Engineer: The target is a polymerase nucleotidyl transferase domain-containing protein from a Flavobacteriales bacterium, possibly just one domain of it: MGSLADILAALRRERARLFDQYGLKSMAVFGSATRDDFRPESDVDIMVEFEPGADFDYFDLLLDLQKIVQREVDLVMRTAVKPHYMEFIQKDLKYV

The starting binder is a nanobody, numbered sequentially along its chain: EVQLVESGGGLVQAGGSLRLSCVASGIRYGMNSLAWYRQPPGNERDWVATIIARFTFYADSVKGRFTVSRDNAKNTLYLQMNSLEPEDTATYYCWDDFYKIWGQGTLVTVSS

Co-folded model of the target and the binder:
Amino acid sequence: MGSLADILAALRRERARLFDQYGLKSMAVFGSATRDDFRPESDVDIMVEFEPGADFDYFDLLLDLQKIVQREVDLVMRTAVKPHYMEFIQKDLKYV
Amino acid sequence: EVQLVESGGGLVQAGGSLRLSCVASGIRYGMNSLAWYRQPPGNERDWVATIIARFTFYADSVKGRFTVSRDNAKNTLYLQMNSLEPEDTATYYCWDDFYKIWGQGTLVTVSS
């Protein structure tokens, strides 16, 4: 599983389960996975936003995602990122 | 309890290099948005660099000389500082914007 398309397909197959199980509002791949310099061993950057009041274990989601994409995941919570930085990051987001 | 501990500071000649480390412990939600700040003697704390996943952002005064990076397996944030100038003399602090916490700082002194 070495391309953005493969990563997105794998995540999209699991989308309904992931959103229901973890209370997700959105999920996107971004960063190096969406760029020309992506390497097969590179971490996959994933940004998530949770529904209000979602009760989740961050590390359970992280491990689940790593099994799906078969590599290390850098899991970022959208609410942990200041709006100023989102102006730059949002252009790279590829939603699941 | 979340803690950030900086290390790697010291005395270096102008033109030299140093690599700072910040080890995070007790983090439950990963390293989301991490930053380096610095406080020159007698001055306010100034932003230096921020890393979010693989996105990096730098103050103009350090662009091209400093590189922020991280190692998630070690819960460690790094700052590689090259071509150091006396104006880079400061206490360097690690900041986690999610937990709203500072490290205790590591002193960098750049001699001419």

Where do they meet?

Analyst: All structures and binding effects here are computed, not measured. CDR1 lies against target F56, Y58, M77 and A80. CDR2 covers target F30, G31, S32 and D45, along with the helical residues Y85, F88, I89 and D92. CDR3 reaches target M77, A80 and K82, while the binder's framework residues R70 and N72 meet target D74.

Engineer: The first trial makes N32Y and A53S. Binder N32 hydrogen-bonds to the backbone of target M77 and rests on A80, while binder A53 sits against target F30 and D45. What happens?

Analyst: The pair is predicted to weaken binding, so the starting sequence remains the working design. S53 keeps alanine's contacts and adds a hydrogen bond to target D45, but Y32 finds no stable partner. The ring may be too bulky to approach the target backbone, though neither mutation is isolated.

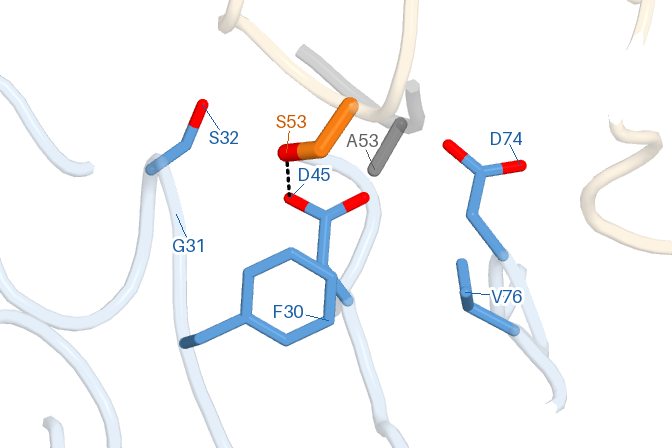
A53S near target F30, S32 and D45, with the old side chain gray, the new one orange and target residues blue. These views use one predicted model apiece and draw its polar contacts as dashes; the text counts only contacts that most of the models share.

Engineer: What about R28N with N32Q? Binder R28 only grazes target Y58 and F59, and N32 has that backbone bond to M77.

Analyst: Predicted affinity is essentially unchanged, and neither is kept. N28 stays peripheral. Q32 hydrogen-bonds to the backbone of target L75 and M77 and lies against M77 and A80, so a longer amide seems able to do the same job.

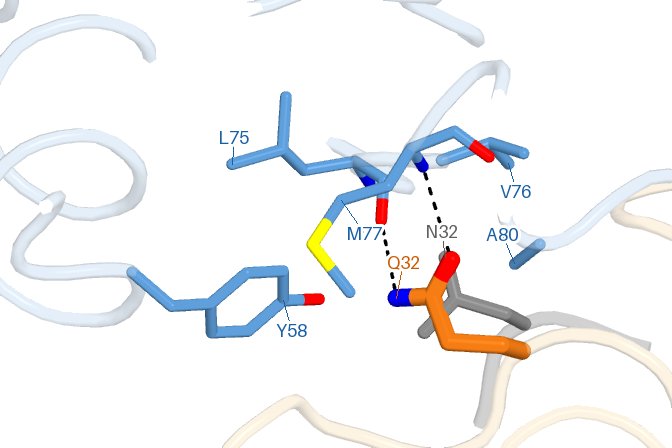
N32Q beside target L75, V76, M77 and A80.

Engineer: In CDR3, D97 forms a salt bridge with target K82. How does D97F fare?

Analyst: It is predicted to destabilize the complex and is dropped. F97 lies against target A80 and K82 but cannot pair with the lysine's charge. The added nonpolar contact apparently fails to repay the lost salt bridge.

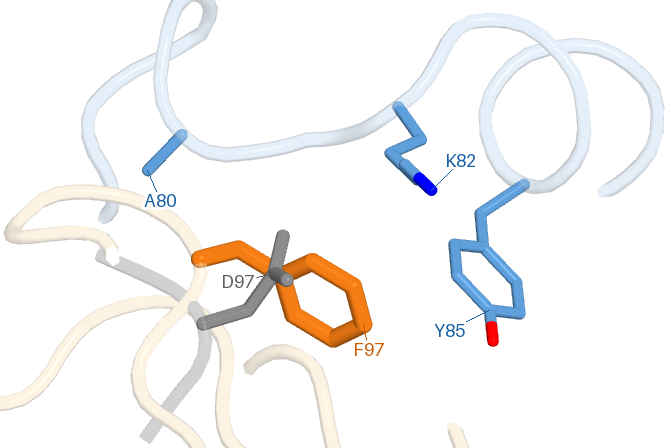
D97F with target A80, K82 and Y85.

Engineer: And D97Y at that salt bridge, together with R28L at the fringe of target Y58 and F59?

Analyst: Predicted affinity decreases, so both are discarded. Y97 merely brushes target A80, K82 and Y85, and L28 has no lasting contact. Binder Y29 also loses target F56, and binder N72 its bond to D74. As with phenylalanine, the missing charge is a likely contributor.

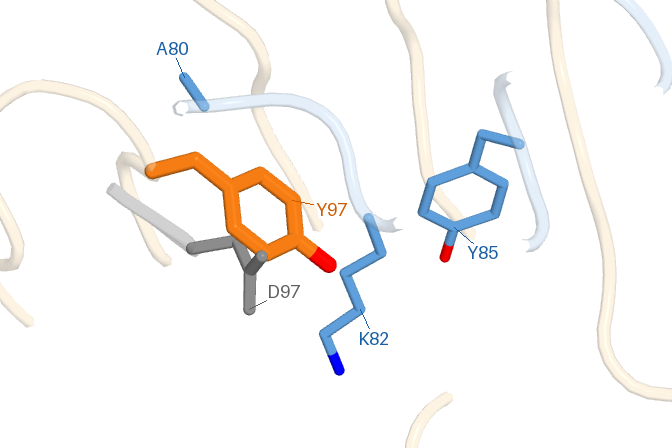
D97Y with target A80, K82 and Y85.

Engineer: Next come R28T and F55Y. R28 skims target Y58 and F59, and binder F55 nestles against target F30, G31, I89 and D92.

Analyst: Together they are predicted to strengthen binding, and both enter the working design. Y55 keeps the ring's contacts and adds a hydrogen bond to target D92, while T28 remains marginal. A hydroxyl plausibly suits a nonpolar patch with an acid at its rim, but the threonine may share the credit.

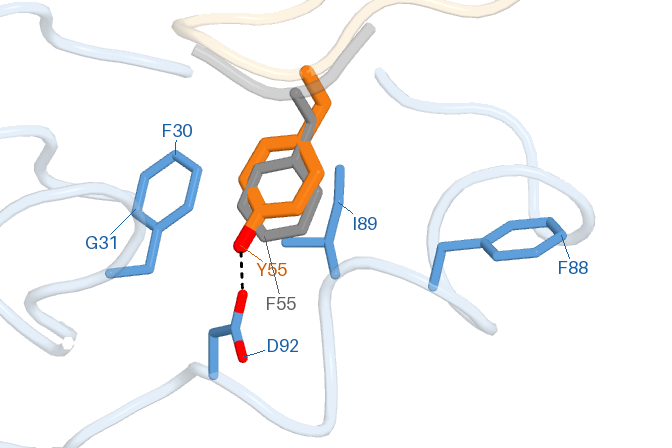
F55Y among target F30, G31, F88, I89 and D92.

Engineer: What do N32T and F98M do? Binder N32 and F98 both touch target M77 and A80, with N32 also bonding to the M77 backbone.

Analyst: They are predicted to destabilize the complex, and neither stays. M98 preserves the phenylalanine's contacts. T32 touches only target V76, and binder Y29 loses M77. The missing backbone bond is the more obvious suspect, although this pair cannot establish that.

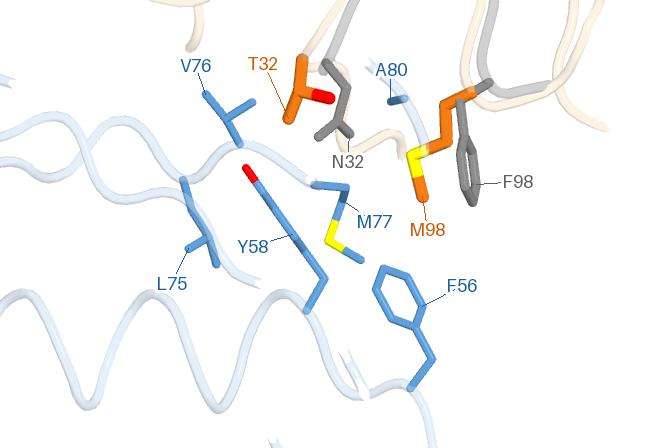
N32T and F98M near target V76, M77 and A80.

Engineer: In CDR1, Y29 rests on target F56, Y58 and M77, and binder G30 hardly reaches Y58 and F59. What about Y29H with G30Q?

Analyst: Predicted affinity decreases, and the working design stands. Q30 touches target L62 and hydrogen-bonds to Y58 and the backbone of V73 and L75. But H29 retains only Y58, and binder N32 shifts from target M77 and A80 toward L75 and V76. The new bonds may come at the cost of displacing the loop.

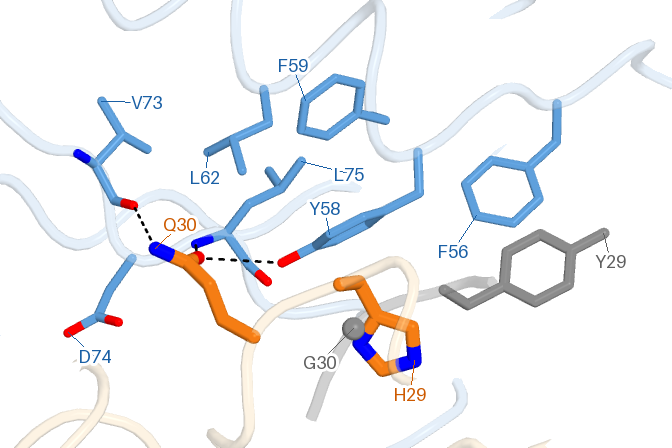
G30Q and Y29H near target F56, Y58, L62, V73 and L75.

Engineer: Suppose G30Q, at that same light contact, comes with R54S. Binder R54 leans on target S32.

Analyst: This combination is predicted to weaken binding and is set aside. Q30 hydrogen-bonds to target D74 and the L75 backbone, and S54 to target D45 and the S32 backbone. These added contacts do not explain the decline.

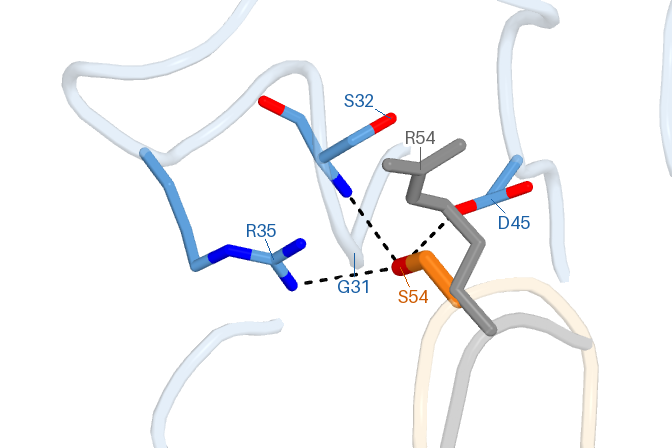
R54S beside target G31, S32, R35 and D45.

Engineer: What does N32T do alone, replacing the amide that contacts target M77 and A80?

Analyst: Predicted affinity decreases, so asparagine stays. T32 touches target V76 and M77 but loses both A80 and the backbone bond. Since glutamine keeps them, the position probably needs an amide's reach and hydrogen bonding, which a short, branched side chain lacks.

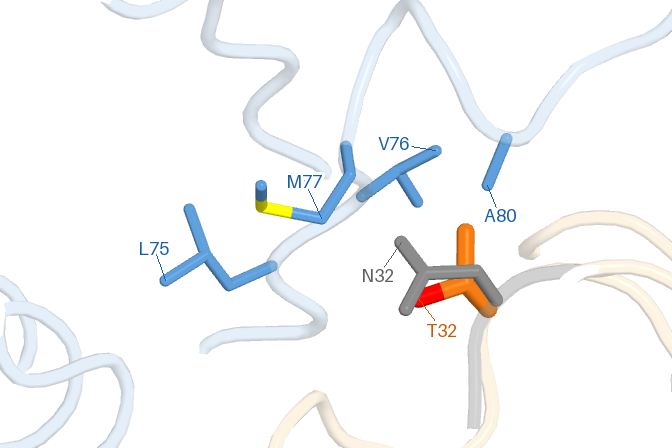
N32T with target L75, V76, M77 and A80.

Engineer: Now G30Q is paired with K100E. The glycine is just within reach of target Y58 and F59, and K100 in CDR3 has no persistent contact.

Analyst: The pair is predicted to destabilize the complex and is not adopted. Q30 touches target L62, and E100 stays clear of the target. Binder Y29 loses Y58 and M77, and N32 loses A80, suggesting that a side chain at position 30 unsettles its neighbours.

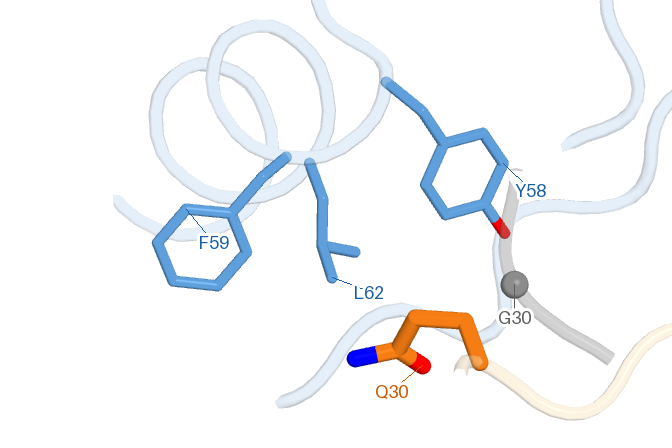
G30Q near target Y58, F59 and L62.

Engineer: Binder T28 and G30 both sit at the edge of target Y58 and F59. What comes of T28I with G30N?

Analyst: Predicted affinity decreases sharply, and both are rejected. I28 meets target F59, and N30 hydrogen-bonds to Y58 and the L75 backbone. Yet binder Y29 again loses Y58 and M77, and N32 loses A80. Glycine's small size or backbone freedom may help seat this loop, though the isoleucine could also contribute.

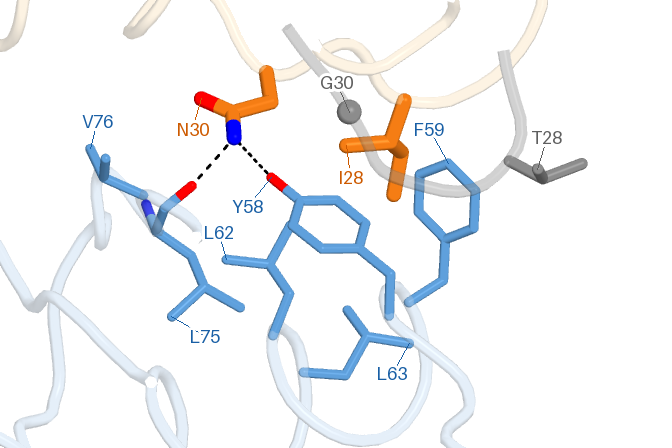
G30N and T28I near target Y58, F59, L62 and L75.

Engineer: How about Y55F with F57W? Binder Y55 bonds to target D92, and F57 lies on target Y85 and F88.

Analyst: Predicted affinity holds roughly steady, and the working design is retained. F55 keeps its packing without the hydrogen bond, while W57 extends to target I89. The larger ring may offset the lost bond, or both changes may matter little.

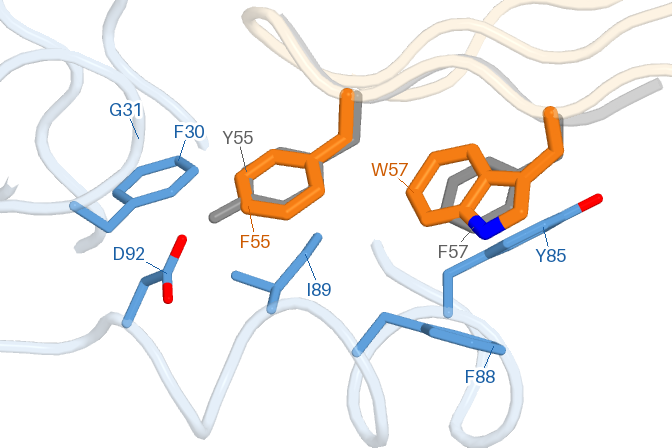
Y55F and F57W against target F30, Y85, F88, I89 and D92.

Engineer: Then N32S and T50I. Binder N32 bonds to the target M77 backbone, and T50 both touches and hydrogen-bonds to target Y85.

Analyst: They are predicted to weaken binding greatly, and neither is carried forward. S32 on the binder reaches only target V76, and I50 touches Y85 without bonding to it. Binder Y29 also loses M77, and F98 loses A80. Removing polar anchors from both loops probably explains the size of the drop, but their shares are unknown.

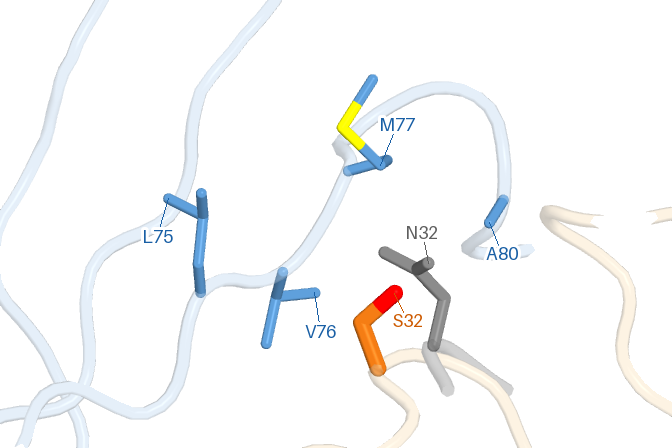
N32S with target L75, V76, M77 and A80.

Engineer: What about T28V with Y29H? T28 grazes target Y58 and F59, while Y29 covers F56, Y58 and M77.

Analyst: This is predicted to destabilize the complex, so the working design is unchanged. V28 meets target F59, but H29 has no stable contact. Binder N32 loses its M77 backbone bond, and both N32 and F98 leave A80. The binder appears to shift, perhaps drawn by the nonpolar residue at position 28.

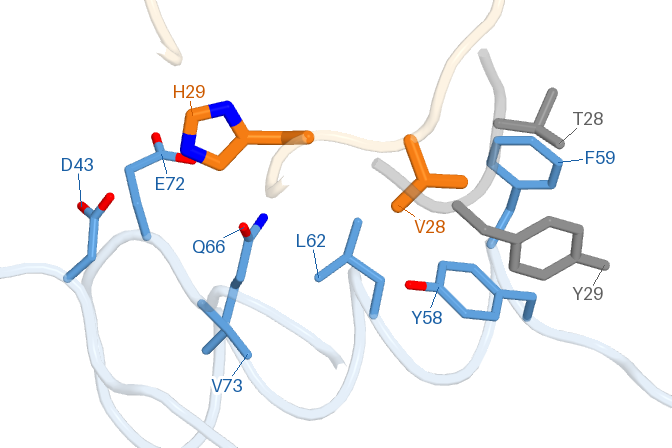
Y29H and T28V, with the old binder laid onto the new pose, near target Y58, F59, L62 and Q66.

Engineer: And Y29H with R54S? The tyrosine contacts target F56, Y58 and M77, and the arginine contacts target S32.

Analyst: Predicted affinity increases, and both join the working design. H29 keeps all the tyrosine's partners. S54 hydrogen-bonds to target R35, D45 and the S32 backbone, and its own backbone bonds to D45. A small hydroxyl seems to fit this polar patch. Each mutation fared poorly earlier alongside a change at position 28 or 30, so context evidently matters, and neither earns sole credit.

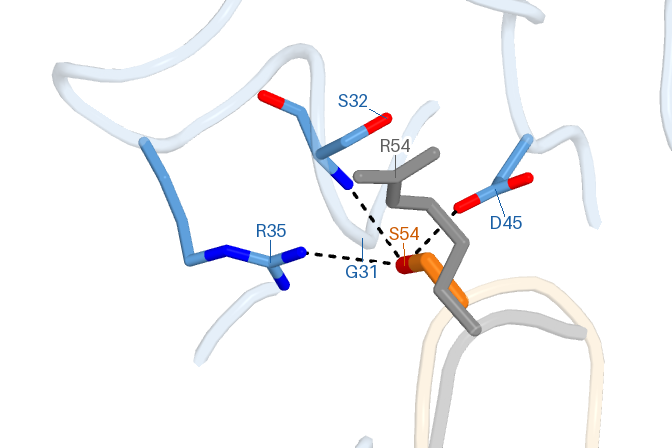
R54S with target G31, S32, R35 and D45.

Engineer: What does K100E do by itself, given that the lysine has no regular target partner?

Analyst: It is predicted to stabilize the complex and is kept. E100 makes no steady contact either, and binder S54 loses its bond to target R35, so contacts do not explain the gain. A longer-range charge effect is possible. The result also points toward G30Q as the problem in their earlier pairing.

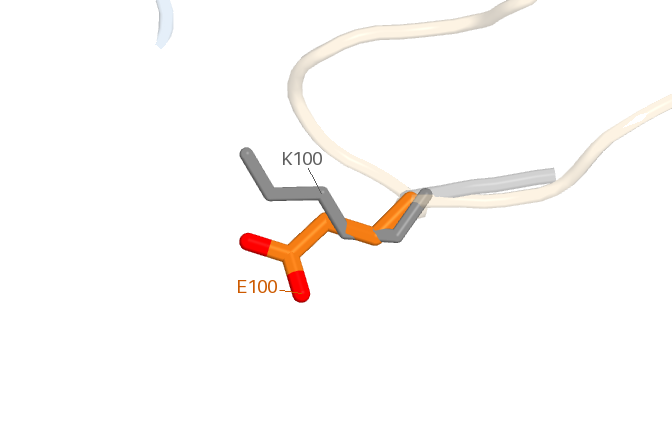
K100E, with no target residue close enough to be drawn.

Engineer: Which design comes out best overall?

Analyst: The one carrying R28T, Y29H, R54S, F55Y and K100E. Its predicted affinity is far higher than the starting design's, and its interface is modelled with confidence: EVQLVESGGGLVQAGGSLRLSCVASGITHGMNSLAWYRQPPGNERDWVATIIASYTFYADSVKGRFTVSRDNAKNTLYLQMNSLEPEDTATYYCWDDFYEIWGQGTLVTVSS

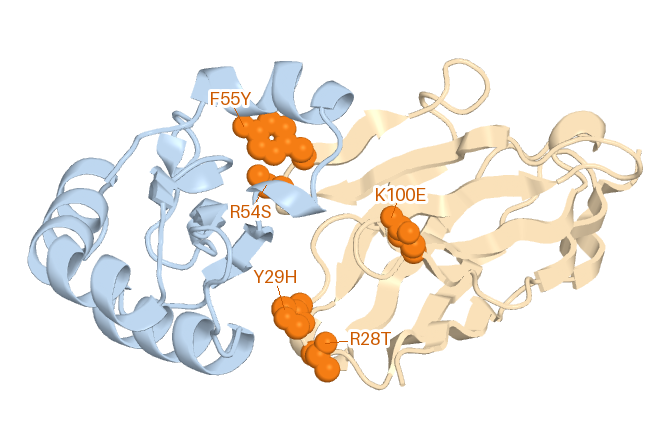
The whole final complex, with the target pale blue, the binder pale orange and side chains that differ from the start as orange spheres.

Engineer: So what does this target want from a binder?

Analyst: In CDR1, the predictions favor an amide at position 32 for the target M77 backbone, glycine at 30, and a ring at 29 seated on target F56, Y58 and M77. In CDR2, they favor threonine at 50 bonding to target Y85, serine at 54 for target S32 and D45 when paired with H29, and aromatics at 55 and 57 against target F30, Y85, F88 and I89. In CDR3, they favor aspartate at 97 opposite target K82 and glutamate over lysine at 100. Binder I52, A53, R70, N72 and F98 also carry the interface, though their alternatives are little explored or untested.

The predictions disfavor aromatics at 97 and threonine at 32. Within paired mutations, they also disfavor serine or tyrosine at 32, amides at 30 and nonpolar residues at 28. New hydrogen bonds are not enough when CDR1 loses its hold around target M77 and A80.